Scientist: The target is a Cupin 2 conserved barrel domain-containing protein from Pseudomonadota: MLKEEFFAGLEADDFAPAVSIERPVGYAMGEHQHDFDARALIIAGQITLQVAGIATTYSVGDVFRLAAGTPHHESAGPDGVTFLSGRRTQAV

The starting design is a 93-residue minibinder: GKVIVSKVKNMPPDLQKQIVKAAEKVSSKGFDDLDAEDLAFDLAKVLSKYGYFVGESVKLSLSVDEKTKNTNAVIYIEGKDGDGALISFSVPN

Predicted structure:
Amino acid sequence: MLKEEFFAGLEADDFAPAVSIERPVGYAMGEHQHDFDARALIIAGQITLQVAGIATTYSVGDVFRLAAGTPHHESAGPDGVTFLSGRRTQAV
Amino acid sequence: GKVIVSKVKNMPPDLQKQIVKAAEKVSSKGFDDLDAEDLAFDLAKVLSKYGYFVGESVKLSLSVDEKTKNTNAVIYIEGKDGDGALISFSVPN
Repeated sequence: MLKEEFFAGLEADDFAPAVSIERPVGYAMGEHQHDFDARALIIAGQITLQVAGIATTYSVGDVFRLAAGTPHHESAGPDGVTFLSGRRTQAV
Repeated sequence: GKVIVSKVKNMPPDLQKQIVKAAEKVSSKGFDDLDAEDLAFDLAKVLSKYGYFVGESVKLSLSVDEKTKNTNAVIYIEGKDGDGALISFSVPN
């Protein structure tokens, strides 16, 4: 997916303005969850997410999505990762 | 953790004040309650109000200090004409 398409999709779906996030080689975070919907476009390197025991690796041009409250692990690939990240807080 | 704000110039005065206020709020709460990503997203919202390009105007970078094993978090805010802000904090491991 191109950056412009990704940003337009975030706006159309009422996501907050995106942030660029960089994780170094060796970065990992154990199981956690967020109270917001997450959507991210990989622009450099790779990230692996483990959700419900299933690991998925995302590379440049891939988009990942996590619904609010989804437990997950994450780890950066062998060259780290940079991704454009958007958040959407769900209404009560 | 300690929050350091540097190079906040060539920005509208109200924007500078909000950047400093956001960083001070993090410092006053203590680092264990801080999500560096939350701060970065809050700043992106503020920058969007001032017409900055969203998505790449705010960058969060993490690194590990090999000596202390602490995680260092740095938020880069790209300002107009190459100026901006740098906000840094260290997360104990």

Where do they meet?

Colleague: The binder's second strand lies alongside a target strand, with binder Val58, Leu60 and Leu62 forming backbone hydrogen bonds to target Ser20 and Glu22. Its second helix covers target Val19, Ile21 and Ser85 to Arg87, and makes salt bridges to target Arg23 and Arg87. All structures and effects on binding here come from prediction, not laboratory measurement.

Scientist: What does the first trial, D38Q in the second helix, do?

Colleague: It is predicted to be neutral. Binder Asp38 forms a salt bridge with target Arg87, and glutamine offers a hydrogen bond instead, so the charge seems dispensable here. The starting design remains the running best, on which each trial builds.

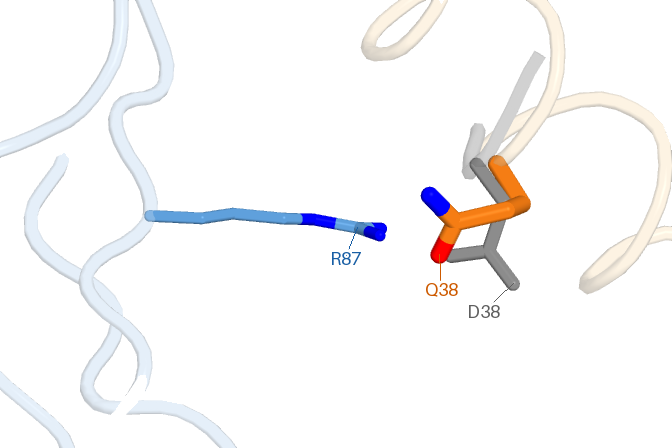
D38Q beside target Arg87, with the old side chain gray, the new one orange and target residues blue. The close-ups each come from a single predicted structure, whose polar contacts are dashed; a bond that most other predictions lack is treated as absent in the text.

Scientist: What about E37W in that helix, with L62V in the second strand?

Colleague: The pair is predicted to weaken binding and is dropped. Binder Glu37 touches target Ile21 and pairs with Arg23 and Arg87. Tryptophan lies against target Ile21, Arg23 and Phe83 but cannot form salt bridges. Meanwhile, binder Val62 only grazes the target, losing the backbone bond to its Glu22. Either loss could be responsible.

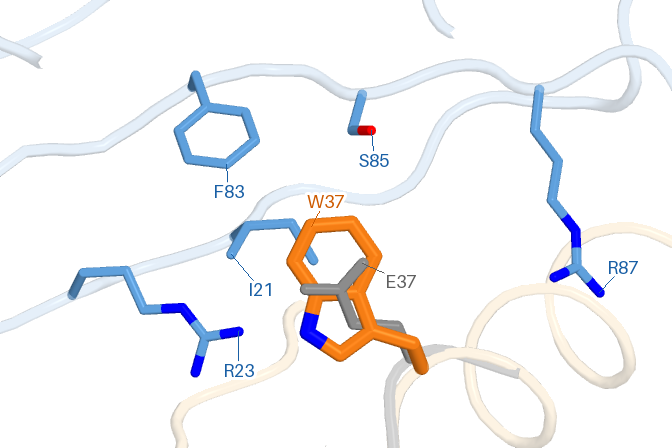
E37W among target Ile21, Arg23, Phe83 and Arg87.

Scientist: How does F41L, also in the second helix, fare?

Colleague: It is strongly disfavored by the calculation and is not kept. Binder Phe41 rests on target Val19, Ser85, Gly86 and Arg87. With leucine, the binder cannot be placed reliably, so there are no new contacts to interpret. Perhaps a flat ring suits this surface better than a branched side chain.

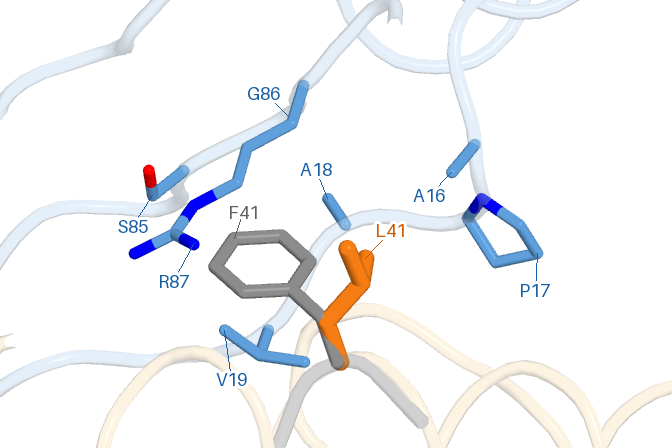
F41L with target Val19, Ser85, Gly86 and Arg87.

Scientist: And S27D in the first helix, together with F41H?

Colleague: The modelled interface improves greatly, and this becomes the running best. Binder His41 still lies against target Val19, Ser85 and Arg87, and adds hydrogen bonds to Ser85 and Arg87. Binder Asp33 also gains target Tyr27, though some contacts with target Phe7 and Pro17 go. A ring with polar nitrogens plausibly suits this partly polar patch. Binder residue 27 has no lasting target contact in either form, but its contribution is not tested separately.

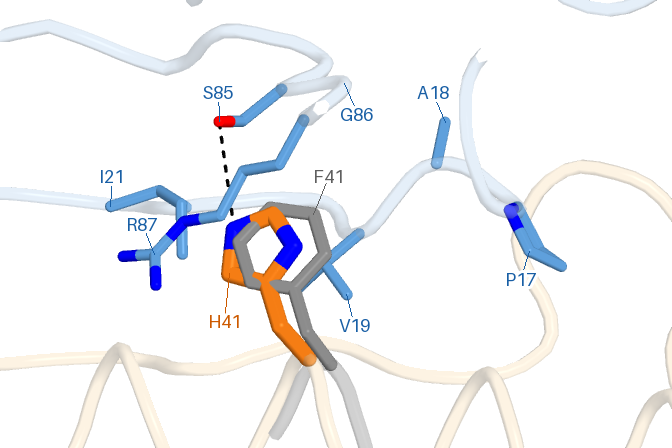
F41H with target Val19, Ile21, Ser85 and Arg87.

Scientist: What happens with S61D in the second strand?

Colleague: It is predicted to be very harmful and is discarded. Binder Ser61 hydrogen-bonds to target Glu22, whereas aspartate puts a negative charge beside that acid. Exchanging a hydrogen bond for repulsion is the likely cause.

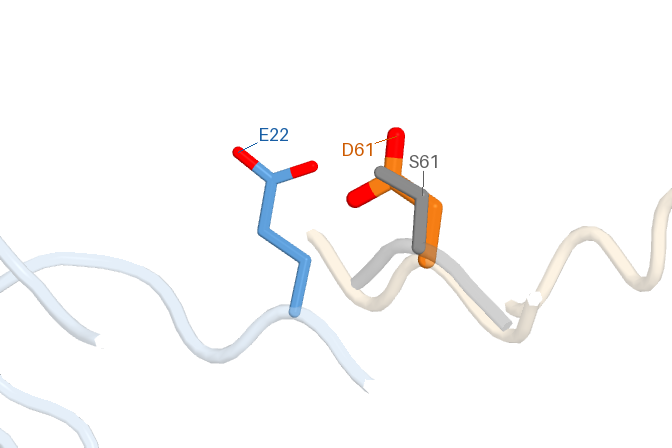
S61D beside target Glu22.

Scientist: What about H41F combined with V58D in the second strand?

Colleague: The modelled interface deteriorates sharply, so neither is kept. Binder Phe41 covers much the same patch as histidine, without the hydrogen bonds. Binder Asp58 loses valine's contact with target Val19 and its backbone bond to Ser20, and the binder shifts. A charge probably sits poorly against that nonpolar valine, although this trial cannot apportion the damage.

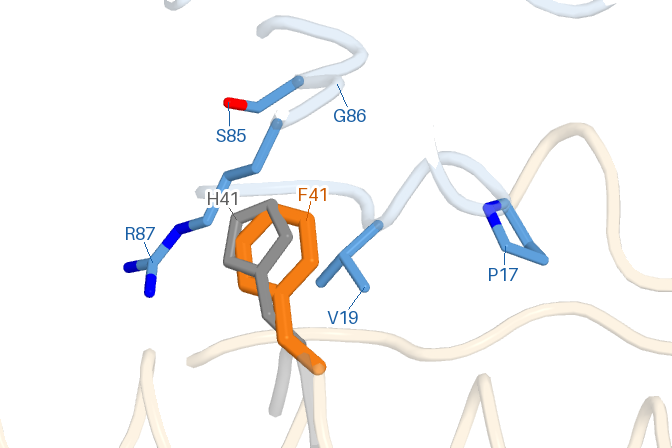
H41F with target Pro17, Val19, Ser85 and Arg87.

Scientist: How do K45E in the second helix and G55S in the following loop turn out?

Colleague: Together they are predicted to strengthen binding, and both join the running best. Binder residue 45 touches target Ala16 as either lysine or glutamate. Binder Gly55 only brushes target Phe7 and Ala18, while serine settles against Phe7. Its small side chain may fill a gap, but the charge reversal could matter too.

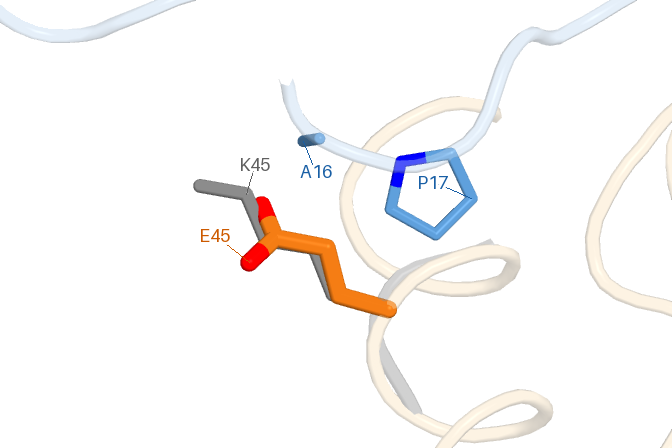
K45E near target Ala16 and Pro17.

Scientist: What of Y52F in that loop, with I87E in the fourth strand?

Colleague: They are predicted to be highly deleterious and are left behind. Neither binder position steadily touches the target before or after, so the contacts do not explain it. Putting a charge in place of isoleucine might disturb the binder's own fold.

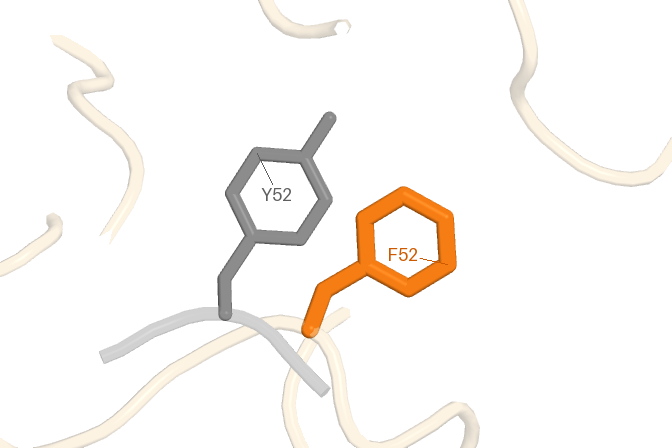
Y52F, with no target residue close enough to draw.

Scientist: And G30N in a loop, with S88L in the fourth strand?

Colleague: That pair is disfavored by the calculation, and the running best stands. Neither the old nor the new residues engage the target consistently, which leaves the cause unclear. Glycine allows unusual backbone angles, which the loop may use.

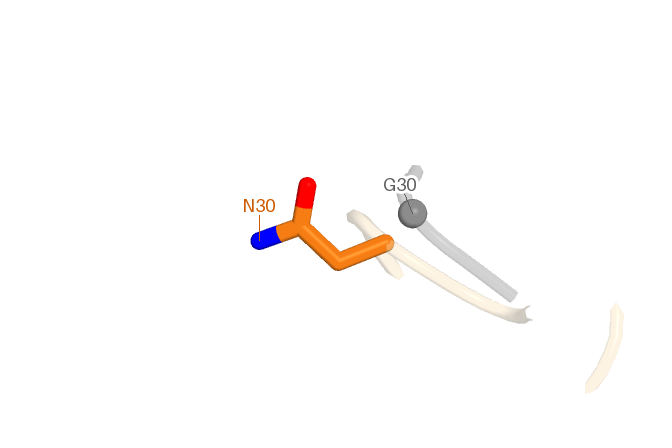
G30N, with no target residue within drawing range.

Scientist: What comes of L47A in the second helix and S63L in the second strand?

Colleague: They are predicted to weaken binding and are not carried forward. Binder Ser63 skims target Pro24, while Leu63 has no steady partner, nor does residue 47 in either form. So faint a change explains little. Shortening binder Leu47 may loosen internal packing.

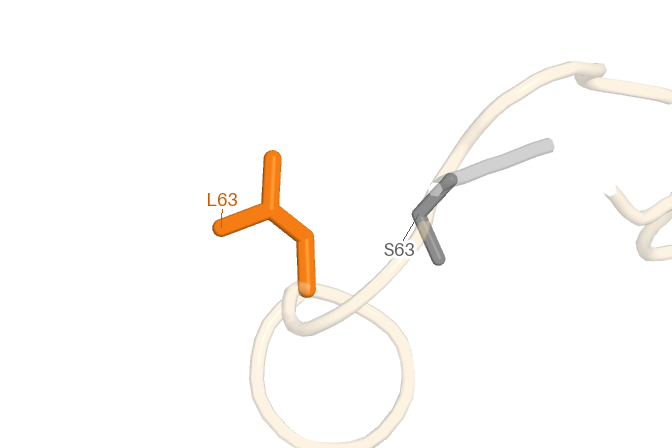
S63L, with the old binder laid onto the new pose and no target residue near enough to draw.

Scientist: How about D33Q in the second helix, with V54G in the loop after it?

Colleague: They are predicted to be harmless but bring no gain, so the running best is unchanged. Binder Gln33 stays against target Tyr27 without aspartate's hydrogen bond, and binder residue 54 has no regular target contact either way. That hydrogen bond appears dispensable in this setting.

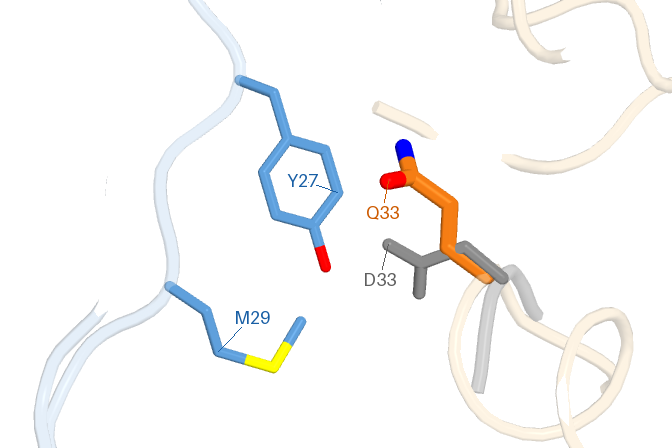
D33Q near target Tyr27 and Met29.

Scientist: What does D33E with S61P do?

Colleague: The modelled interface deteriorates greatly, and both are dropped. Binder Glu33 loses target Tyr27, and binder Pro61 loses the hydrogen bond to target Glu22. The binder shifts, also giving up bonds to target Ser85 and Lys3. Proline lacks a backbone amide hydrogen and tends to distort strands, making it a reasonable suspect, though it is not tried alone.

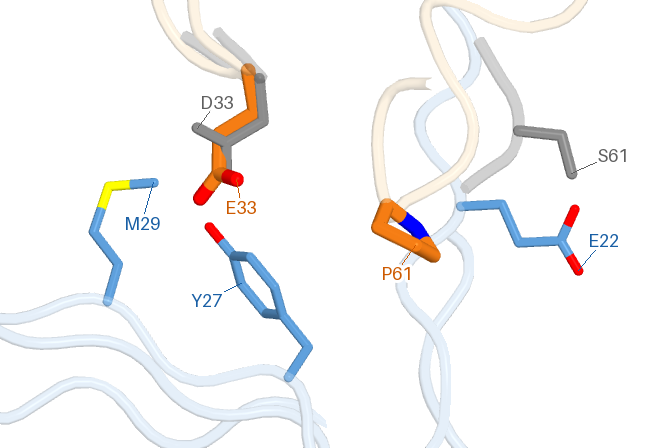
D33E and S61P with target Glu22, Tyr27 and Met29.

Scientist: And V64F, farther along the second strand?

Colleague: This replacement is predicted to be beneficial and enters the running best. Binder Val64 reaches only target Pro24, while phenylalanine spreads across Pro24, Gly26 and Tyr27. As the sole change it earns the credit, probably because its broad ring covers more of this target loop.

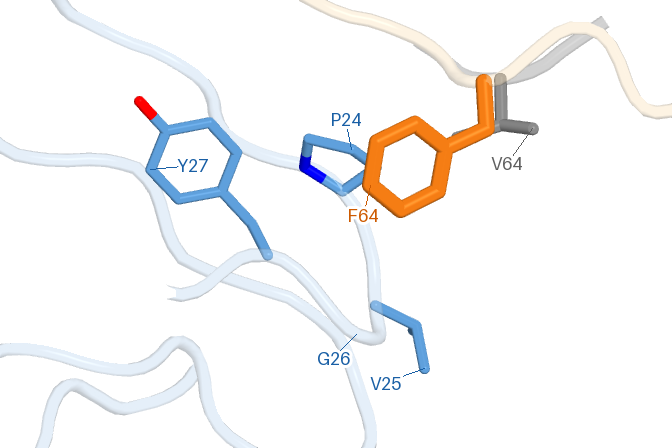
V64F beside target Pro24, Val25, Gly26 and Tyr27.

Scientist: What about E37R, with F53L in the loop after the second helix?

Colleague: They are predicted to weaken binding greatly, and neither stays. Binder Glu37 pairs with target Arg23, whereas arginine brings a like charge close to it. New bonds to target Tyr27 and Glu74 apparently do not compensate, and binder His41 loses its bond to target Ser85. Binder residue 53 touches target Pro17 in both forms, so repulsion seems the likelier explanation, though it is not isolated.

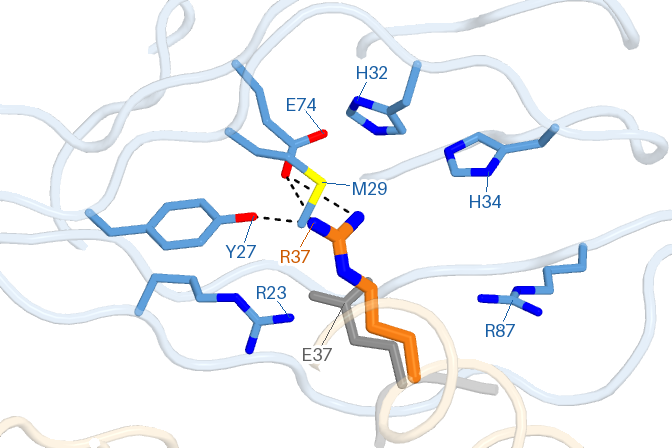
E37R among target Arg23, Tyr27, Glu74 and Arg87.

Scientist: How does S61F fare alongside D83N in the fourth strand?

Colleague: The combination is strongly disfavored by the calculation and is set aside. Binder Phe61 touches target Glu22 but cannot supply serine's hydrogen bond, and binder Leu62 loses target Tyr27. Binder residue 83 has no steady target partner before or after. The result fits a preference for a small hydrogen-bond donor at binder position 61.

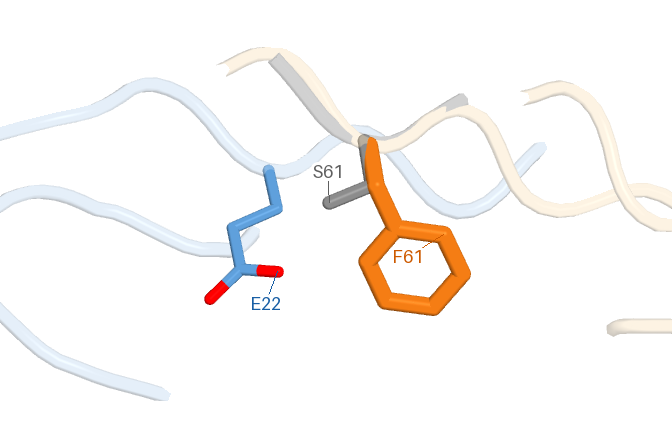
S61F beside target Glu22.

Scientist: What does D35I in the second helix do?

Colleague: It is predicted to be very harmful and is rejected. Neither residue holds a target contact, and a new touch between binder His41 and target Gly86 does not account for the result. Aspartate near the beginning of a helix can stabilize it, which is one possible reason.

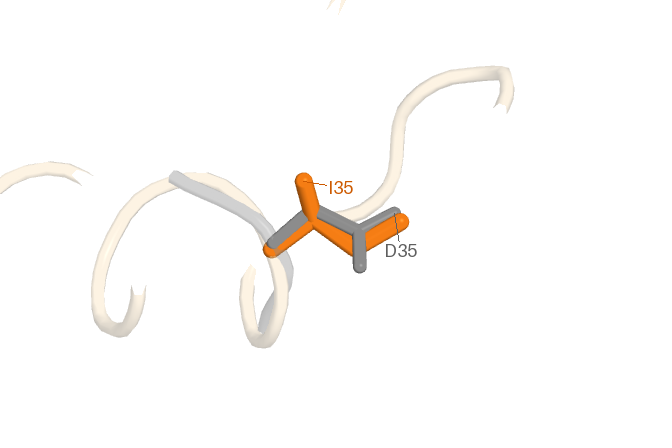
D35I, with no target residue close enough to show.

Scientist: And L62T in the second strand?

Colleague: It is predicted to be deleterious, so leucine stays. Threonine keeps the backbone bond to target Glu22 and adds hydrogen bonds to that residue's backbone and to Arg23. However, leucine's contact with target Tyr27 disappears, and binder Asp33 moves from that tyrosine to target Arg23. The added polar bonds seem a poor exchange for the packing.

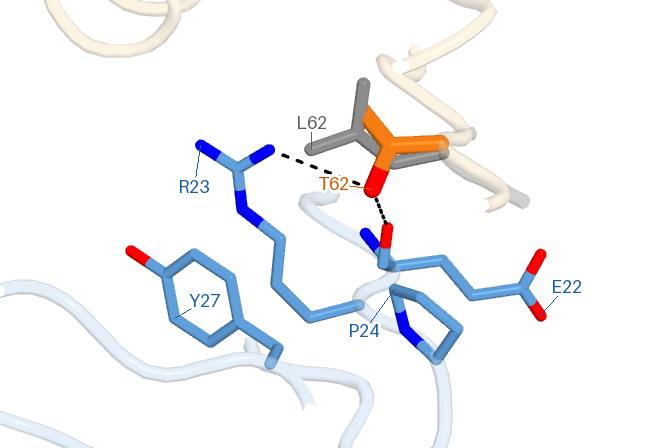
L62T with target Glu22, Arg23, Pro24 and Tyr27.

Scientist: What if V58E accompanies L62T?

Colleague: The modelled interface deteriorates sharply, and the pair is discarded. The binder shifts, its Glu58 losing target Val19 and Ser20 and only grazing Glu22 and Pro24, while its Thr62 loses steady contact altogether. Since L62T alone costs less, V58E appears to add damage, probably by bringing charge to a nonpolar contact and upsetting the strand pairing.

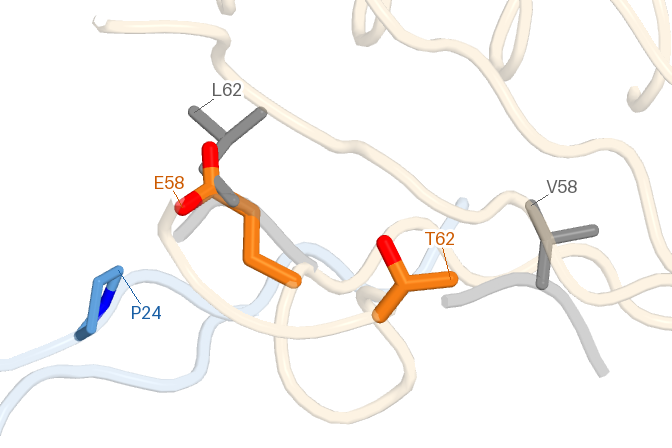
V58E and L62T near target Pro24, with the old binder laid onto the new pose.

Scientist: Which design is best overall?

Colleague: The one carrying S27D, F41H, K45E, G55S and V64F: GKVIVSKVKNMPPDLQKQIVKAAEKVDSKGFDDLDAEDLAHDLAEVLSKYGYFVSESVKLSLSFDEKTKNTNAVIYIEGKDGDGALISFSVPN

It is strongly favored over the start by the calculation, and its interface is predicted with confidence.

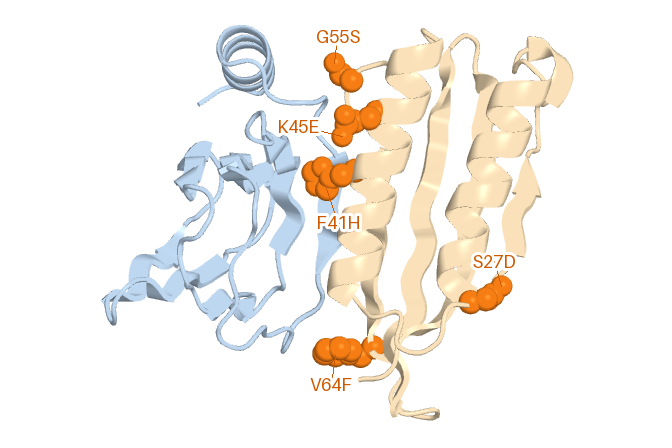
The whole final complex, with the target pale blue, the binder pale orange and side chains that differ from the start as orange spheres.

Scientist: So what does this target want from a binder?

Colleague: The predictions favor a binder strand paired with target Ser20 and Glu22 through the backbone of positions 58, 60 and 62. Along it, they favor nonpolar Val58 against target Val19, the small hydroxyl-bearing Ser61 beside target Glu22, Leu62 against target Tyr27, and aromatic Phe64 over target Pro24, Gly26 and Tyr27.

On the binder's helix, they favor a ring that can hydrogen-bond at position 41, facing target Ser85 and Arg87, and an acid at 37, facing target Arg23. Binder Glu45 and Ser55 are favored as a pair, touching target Ala16 and Phe7 respectively. These preferences rest largely on combined replacements, so individual credit is less certain. Binder positions 33 and 38 appear to tolerate glutamine.

The predictions argue against leucine at binder position 41, acids at 58, aspartate at 61 and threonine at 62. With less certainty, they also disfavor tryptophan or arginine at 37, proline or phenylalanine at 61, and valine at 62. Even binder residues with no steady target contact, such as Asp35, can be costly to replace in the modelled complex.